A site made of small side chains and main-chain polar groups gives an antibody little to wrap around, so much of the recognition has to come from well-placed hydrogen bonds and close shape fit. The target here, an Ig-like domain-containing protein, presented such a site: a helix at the end of its sequence, beside strands carrying tyrosines and other polar residues. All structures and outcomes below are model predictions, and none was measured in an experiment.

Target sequence: MSFTITQNVKKVVSYPEFGASNDIVTEDVIVTYSASRVVSLDASGAAQVIFDVSVDGAKTIGTYVYSFEYSGTGSPIEEAERSLGNALAG

Starting antibody Fv: VH: EVQLVESGPGLVQPSQSLSITCTVSGFSLTGAAIHWVRQSPGKGLEWLGVIRLLVEPNYNAAFISRLSITKDNSKSQVFFKMNSLQPNDTAVYYCDRFDFGEGATAYWGQGTLVTVSA VL: DVLMTQSPLSLPVSLGDQASISCRSSQTIVSSDGYTYLEWYLQKPGQSPKLLIYKASDRAYGVPDRFSGSGSGTDFTLKISRVEAEDLGVYYCFQRSFYSSTFGGGTKLEIK

Here is the predicted structure of the unmutated complex.
Amino acid sequence: MSFTITQNVKKVVSYPEFGASNDIVTEDVIVTYSASRVVSLDASGAAQVIFDVSVDGAKTIGTYVYSFEYSGTGSPIEEAERSLGNALAG
Amino acid sequence: EVQLVESGPGLVQPSQSLSITCTVSGFSLTGAAIHWVRQSPGKGLEWLGVIRLLVEPNYNAAFISRLSITKDNSKSQVFFKMNSLQPNDTAVYYCDRFDFGEGATAYWGQGTLVTVSA
Amino acid sequence: DVLMTQSPLSLPVSLGDQASISCRSSQTIVSSDGYTYLEWYLQKPGQSPKLLIYKASDRAYGVPDRFSGSGSGTDFTLKISRVEAEDLGVYYCFQRSFYSSTFGGGTKLEIK
Repeated sequence: MSFTITQNVKKVVSYPEFGASNDIVTEDVIVTYSASRVVSLDASGAAQVIFDVSVDGAKTIGTYVYSFEYSGTGSPIEEAERSLGNALAG
Repeated sequence: EVQLVESGPGLVQPSQSLSITCTVSGFSLTGAAIHWVRQSPGKGLEWLGVIRLLVEPNYNAAFISRLSITKDNSKSQVFFKMNSLQPNDTAVYYCDRFDFGEGATAYWGQGTLVTVSA
Repeated sequence: DVLMTQSPLSLPVSLGDQASISCRSSQTIVSSDGYTYLEWYLQKPGQSPKLLIYKASDRAYGVPDRFSGSGSGTDFTLKISRVEAEDLGVYYCFQRSFYSSTFGGGTKLEIK
């Protein structure tokens, strides 16, 4: 399952052959988050779920490891998606 | 039990800065976006800004030059700072959270009255 | 910023009447996920606002079915099929956006 939001984020253009870059600017981008798997879940409820992150216009898929406190009931994947969606777009 | 509580100074002199702390409980601040809203006496609701995960806070354009929202997830606290207060900034200030969960639920603090003396 | 305009400013009713409150946005409000994040709140005197409707037409948890929201694009309506005494107060529409969210000016629902 996934969700899509528009985020105002930092962007920089780099020239790797020279180790040079332009100034950081902010830009609105469409970002899609798709929960991939539970990375960890311990007895205290501390959980990590990895998301695939697709930025519109970018050729590679990023990742984000989301740390949250799992409630103890239901799917940790679905709870992570709701929790992250609330944190980013709520 | 989800709870948000605003704590502010009550009275502020003109041209001074306002600092309000929103202390949250019953949920992890990491998994939430926290909005700030004010209401002048006898007037409507005015949205001020939001702090979210991963991005810089967003502010109402009328306030962006004098408003700063920050947080400390480990303390479950969100910090609201507004500079250069004038008497027309007298209002009840709220923090709130929207939860898209099963159905939607909005959680608001009780609000804290801030009076800017004339 | 998106401006939200409510009408009427004051709506006098008798108990049991149907009530209809309008909210208009200065531009189309549709998120990149295809949903319209338009909410309705009721604020009773001395209380914090309480969510009634989200996503233009969905009722929040515990909200009676006499409340209904409708509309799309720029034109939105909240209807109350039979007004009860507990419904009196000030109604606000609210557009939820990543950048800048906006309340409408409010509509006071009061007894004639």

HC and LC mark the binder's heavy and light chains, and residues without a prefix belong to the target. Numbering is sequential along each chain and follows no antibody scheme.

In the starting design, HC A33, HC H35, HC R52 and HC L53 hydrogen-bonded to the target backbone from N86 to G90, while HC D99 and the backbone of HC F100 bonded to N86. HC L53 and HC L54 lay against Y64 and L88. On the strands, LC S32 bonded to T6, LC F98 rested on Q7, and LC Y99 met N8 and D28.

## Round 1: HC R52S and LC Y99R

The predicted effect of HC R52S with LC Y99R was strongly negative. HC R52, in CDR-H2, had hydrogen-bonded to the backbone of L88, A89 and G90, and LC Y99 had bonded to D28. The variant could not be placed reliably on the target. Serine probably lacked the arginine's reach, though either mutation could have been responsible. The starting design remained the current lead.

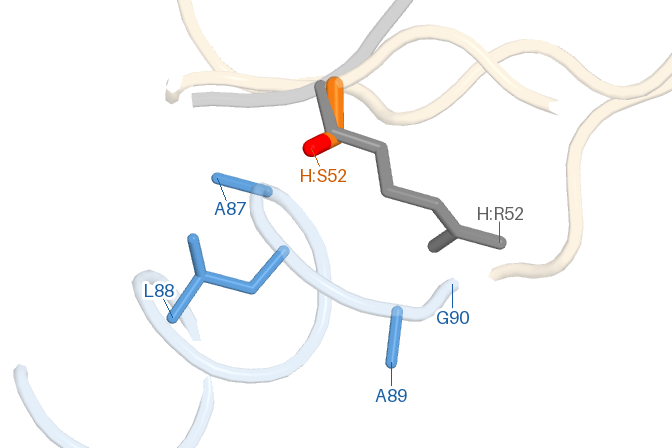
HC R52S beside A87, L88, A89 and G90, with the old side chain in gray, the new one in orange and target residues in blue. Throughout, dashed lines are the polar contacts of just the one model drawn; the discussion ignores those that don't recur across predictions.

## Round 2: HC R52V and HC G101Q

HC R52V with HC G101Q came out far behind in the prediction. Valine's side chain cannot donate the hydrogen bonds that arginine had made, and glutamine added bulk at a CDR-H3 glycine that had only grazed R82. No dependable binding geometry emerged, and the two effects could not be separated.

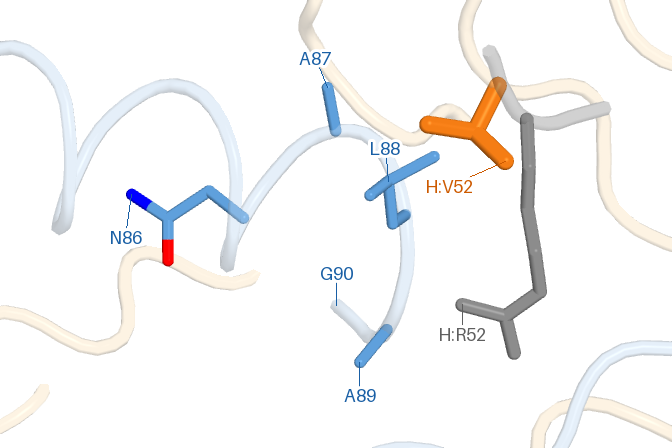
HC R52V laid onto the earlier design's pose, with target residues N86 to G90.

## Round 3: HC A33F and HC D99E

Together, HC A33F and HC D99E were predicted to be highly deleterious. HC A33, in CDR-H1, had sat against G90 with its backbone bonded to that of N86, and HC D99 had also bonded to N86. The new complex was too uncertain to interpret. A phenyl ring may have crowded the helix end, or the longer acid may have overshot its partner.

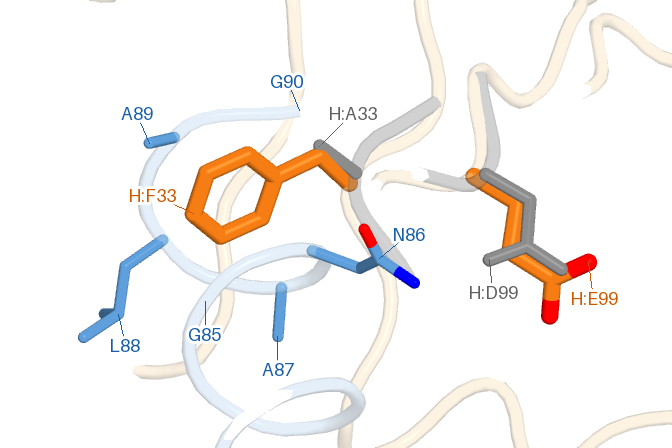
HC A33F and HC D99E overlaid on the earlier pose, beside target residues G85 to G90.

## Round 4: HC R52H

HC R52H alone made the design much less likely to bind, by the model. It yielded no trustworthy pose, and this time the loss could be assigned to one position. Histidine is shorter than arginine and usually neutral, so it probably could not replace the guanidinium group's bonds to the backbone oxygens of L88, A89 and G90.

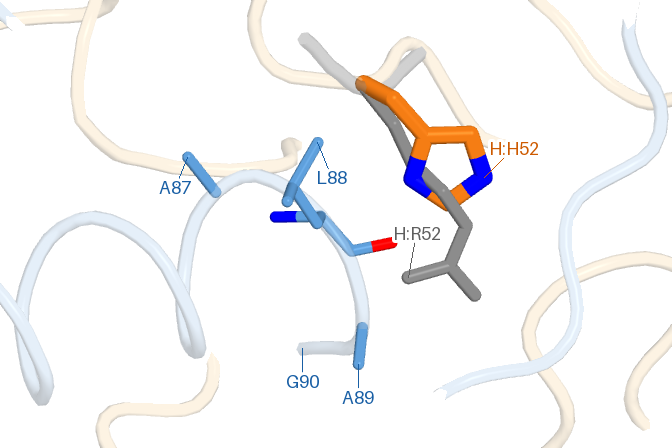
HC R52H placed on the earlier pose, with target residues A87 to G90.

## Round 5: HC A33I and HC L54F

Combining HC A33I with HC L54F was predicted to be very harmful. Both enlarged a side chain already in contact, the alanine with G90 and the leucine with Y64 and L88. Overcrowding at either place was plausible, but the model settled on no clear arrangement that could confirm it.

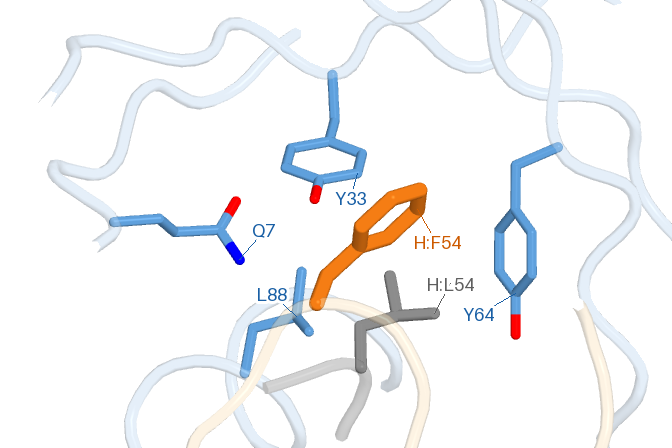
HC L54F among target residues Q7, Y33, Y64 and L88.

## Round 6: HC A33F and HC F98H

HC A33F paired with HC F98H had a large negative predicted effect. HC F98, in CDR-H3, had only brushed N86 and G90, and the variant's contacts could not be read with confidence. A second loss with phenylalanine at HC 33 cast suspicion on its bulk, although it was never tested alone.

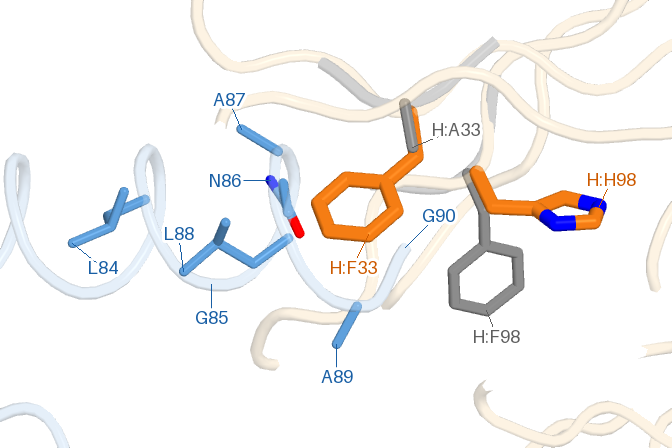
HC A33F and HC F98H superimposed on the earlier pose, with target residues L84 to G90.

## Round 7: HC A33Q and LC D33F

With HC A33Q and LC D33F, the design fell far behind in the prediction. LC D33, in CDR-L1, had scarcely reached T4, and no reliable complex was obtained after the changes. Aromatic, branched and polar replacements for HC A33 had now all accompanied large losses, which suggested a size limit next to G90.

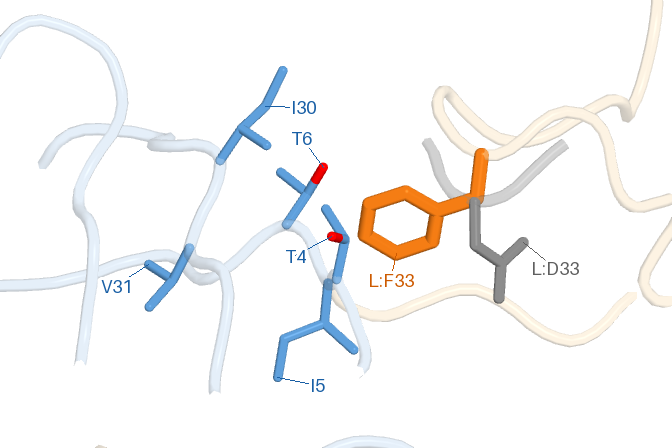
LC D33F laid onto the earlier pose, near T4, I5, T6 and I30.

## Round 8: HC L54V and LC S32H

HC L54V plus LC S32H was predicted to be strongly deleterious. Valine shortened the side chain that had reached Y64 and L88, and histidine put a ring where serine had bonded to T6. The model could not position this variant with confidence, so the cause stayed open. The starting design was still the current lead.

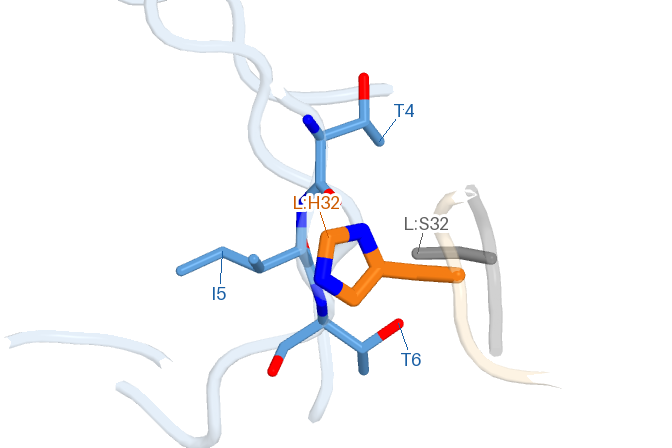
LC S32H overlaid on the earlier pose, next to T4, I5 and T6.

## Round 9: HC G31S

HC G31S was predicted to be beneficial. The CDR-H1 glycine had made only glancing contact with Y66, S83, N86 and A87, whereas serine hydrogen-bonded to both Y66 and S83. Its small hydroxyl side chain seemed well suited to linking a strand tyrosine and a helix serine without pushing them apart. This variant became the current lead.

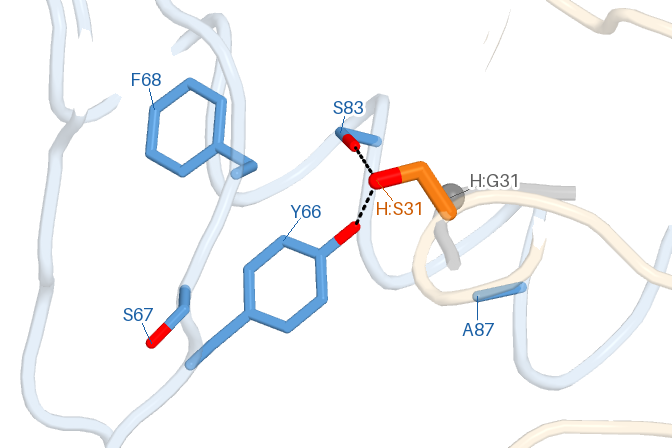
HC G31S with target residues Y66, S67, F68, S83 and A87.

## Round 10: HC T30V and LC S32A

HC T30V with LC S32A came out behind the current lead in the prediction. Each mutation removed a hydroxyl. LC A32 lost the serine's hydrogen bonds to T6 and only skimmed I30, while HC V30 lost a light contact with Y66. Elsewhere, HC L53 left Y64 and the salt bridge from HC E56 to K10 disappeared, suggesting a wider shift that could not be pinned on either mutation.

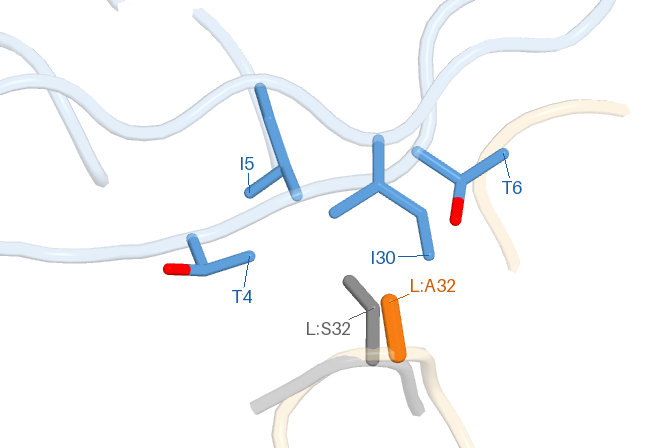
LC S32A beside T4, I5, T6 and I30.

## Round 11: HC S31Y and HC F100N

By the model, HC S31Y with HC F100N left the design far less likely to bind. Tyrosine may have been too large for the place where serine had bonded to Y66 and S83. Asparagine removed the CDR-H3 ring that had rested on N86 and G90. Without a credible pose, neither explanation could be checked.

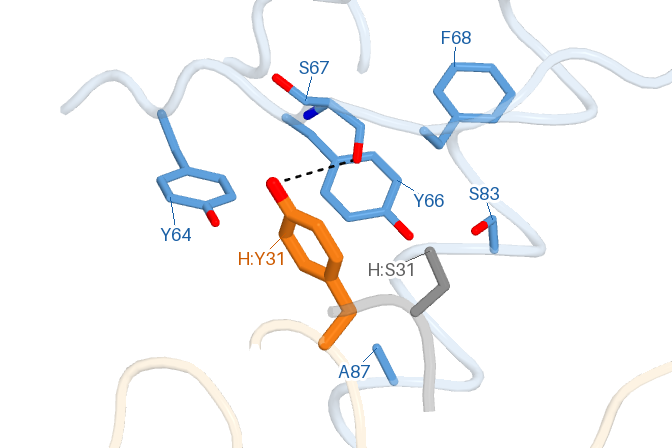
HC S31Y near Y64, Y66, S83 and A87.

## Round 12: HC R52Q and HC L53I

The predicted effect of HC R52Q with HC L53I was negative. Glutamine made no lasting contact where arginine had bonded to L88 and G90. Isoleucine still touched Y66 and L88, but lost Y64 and the backbone bond to A87. HC S31 also lost its hydrogen bonds, although new contacts appeared, including a bond from HC T30 to the S67 backbone. A complex could therefore be modelled without the arginine, apparently with a poorer hold on the helix end.

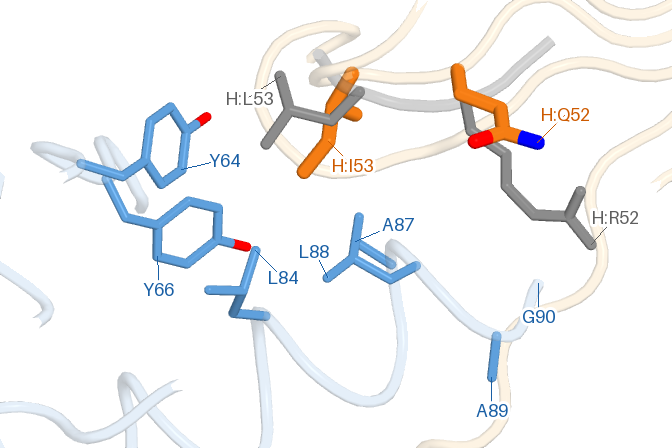
HC L53I and HC R52Q with Y64, Y66 and target residues A87 to G90.

## Round 13: HC L54G and LC Y99N

HC L54G and LC Y99N together were predicted to be harmful. Glycine gave up the contacts with Y64 and L88, and neighbouring HC L53 also came away from Y64. In CDR-L3, asparagine kept a hydrogen bond to D28 but lost the tyrosine's packing against N8 and D28. The reduced packing probably outweighed a backbone bond gained between HC A33 and N86.

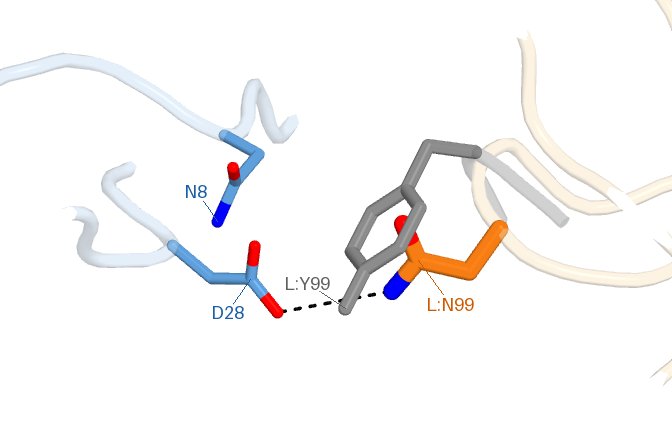
LC Y99N next to N8 and D28.

## Round 14: HC F100W and LC Y99P

HC F100W with LC Y99P came out ahead in the prediction. Proline gave up the hydrogen bond to D28 but lay along T6, Q7, N8 and D28, and its ring may also have stiffened CDR-L3. Tryptophan kept the backbone bond and packing with N86, though neither it nor HC H35 now packed against G90. The HC T30 backbone gained a bond to Y66. Neither mutation could be credited separately, and both were carried into the current lead alongside HC G31S.

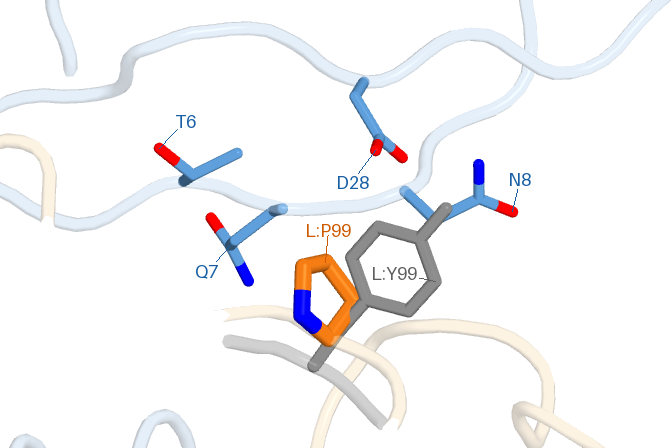
LC Y99P against T6, Q7, N8 and D28.

## Round 15: HC A32T and LC P99L

HC A32T with LC P99L was predicted to be severely deleterious. Leucine retained T6 and N8 but lost Q7 and D28. Threonine, like the alanine before it, only grazed N86 and A87, yet the nearby bonds from HC T30 to Y66 and from HC S31 to Y66 and S83 vanished. The branched side chain may have displaced CDR-H1, or the leucine may have tilted the whole interface.

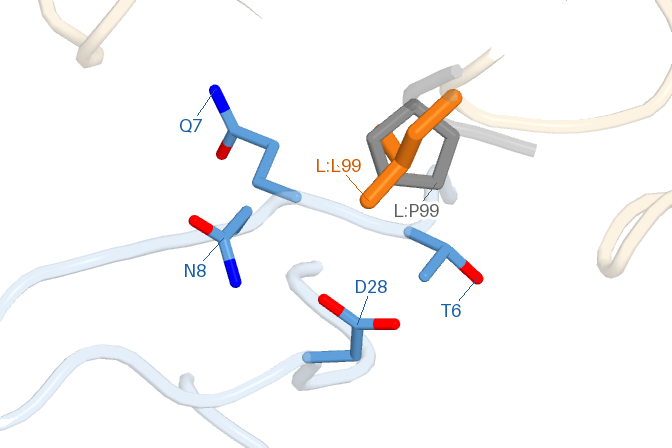
LC P99L with target residues T6, Q7, N8 and D28.

## Round 16: LC S32A and LC S97A

LC S32A and LC S97A made the design more likely to bind, by the model. LC A32 stayed against I30 while giving up the bonds to T6, and LC 97 had no persistent target contact before or after, so the contacts did not explain the gain. LC S32A had also been part of the losing pair in round 10, which suggested that its partner or the background mattered. Both mutations joined the current lead.

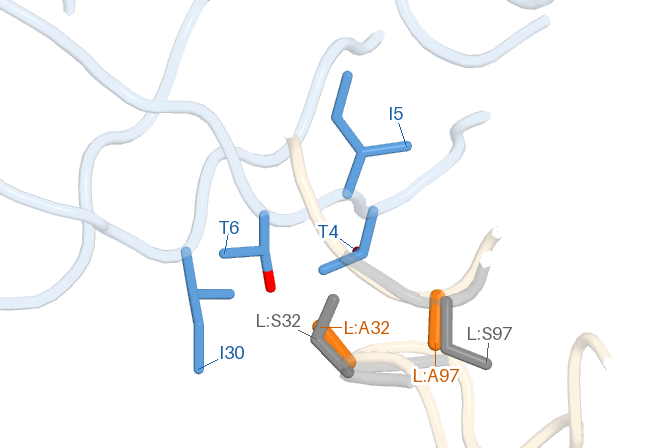
LC S32A and LC S97A, drawn with T4, I5, T6 and I30.

## Round 17: LC D58N

LC D58N was predicted to be neutral. Neither aspartate nor asparagine at this CDR-L2 position engaged the target consistently, so removing the charge probably changed little at the interface. The mutation was not carried forward.

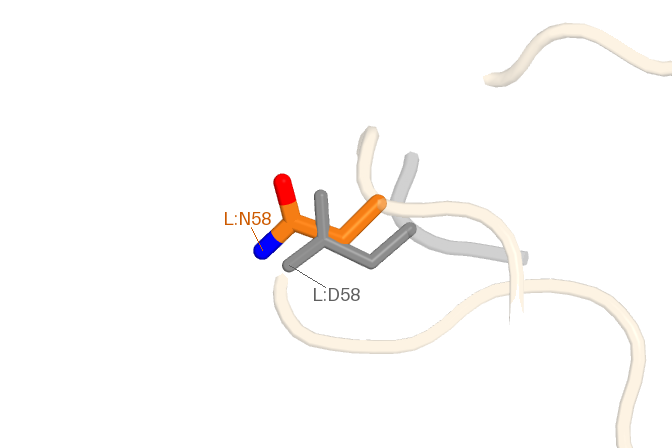
LC D58N, with no target residue close enough to be drawn.

## Round 18: HC H35T and LC A32V

HC H35T with LC A32V had a negative predicted effect. The shorter threonine lost the histidine's hydrogen bond to the G90 backbone. Valine reached T4 and I5 as well as I30, and HC R52 gained contacts with L88 and A89. However, the bonds from HC T30 to Y66, HC S31 to S83 and HC A33 to N86 were lost. The added contacts apparently did not make up for a loosened CDR-H1, and the current lead was kept.

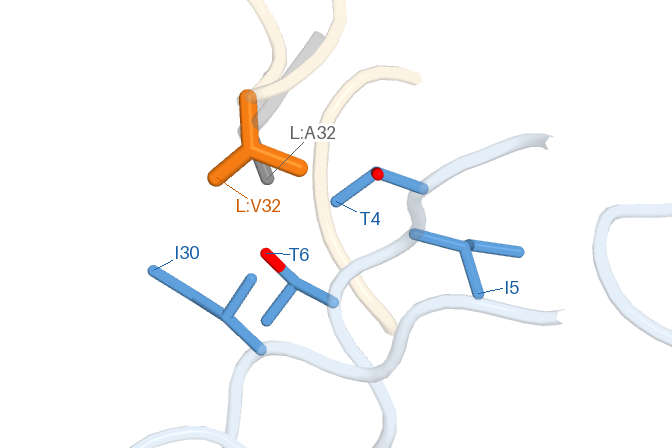
LC A32V beside T4, I5, T6 and I30.

## The resulting design

The best design was the one from round 16, which came out far ahead of the start in the prediction and had a confidently modelled interface. It carried HC G31S, HC F100W, LC S32A, LC S97A and LC Y99P.

Final sequences: VH: EVQLVESGPGLVQPSQSLSITCTVSGFSLTSAAIHWVRQSPGKGLEWLGVIRLLVEPNYNAAFISRLSITKDNSKSQVFFKMNSLQPNDTAVYYCDRFDWGEGATAYWGQGTLVTVSA VL: DVLMTQSPLSLPVSLGDQASISCRSSQTIVSADGYTYLEWYLQKPGQSPKLLIYKASDRAYGVPDRFSGSGSGTDFTLKISRVEAEDLGVYYCFQRAFPSSTFGGGTKLEIK

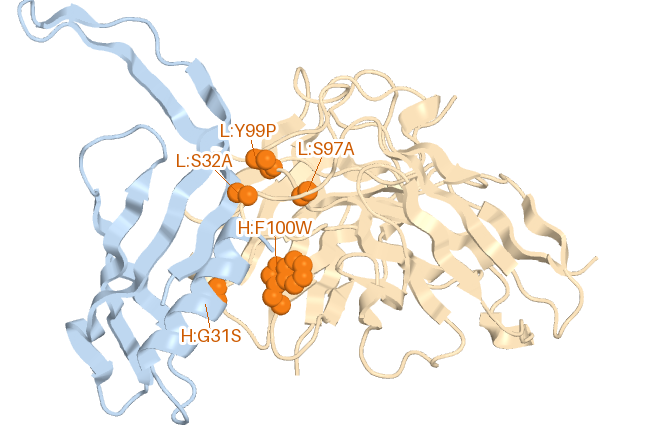
The whole final complex, with the target in pale blue, the binder in pale orange and side chains that differ from the start as orange spheres.

## What the target wanted from a binder

The predictions favored a heavy chain that surrounded the helix end with hydrogen bonds. Arginine at HC 52 and histidine at HC 35 reached the target backbone, while HC D99 and the main chain of HC A33 and HC W100 held N86. The clearest evidence, from single mutations, supported the long, charged donor at HC 52 and a small hydroxyl at HC 31 to link Y66 and S83.

Around those bonds, the predictions favored leucines at HC 53 and HC 54 for the patch formed by Y64, Y66, A87 and L88, and an aromatic ring at HC 100. HC E56 paired with K10 and LC R96 rested on G90, though neither was varied. On the strands, the preferred light chain used compact residues, with proline at LC 99 and alanine at LC 32.

The model disfavored designs that replaced HC R52, enlarged HC A33, shortened HC L54 or HC H35, or put a bulky ring at HC 31 or LC 32, although most of these warnings came from paired mutations. Extra packing was not rewarded in the predictions when the CDR-H1 hydrogen bonds were lost along with it.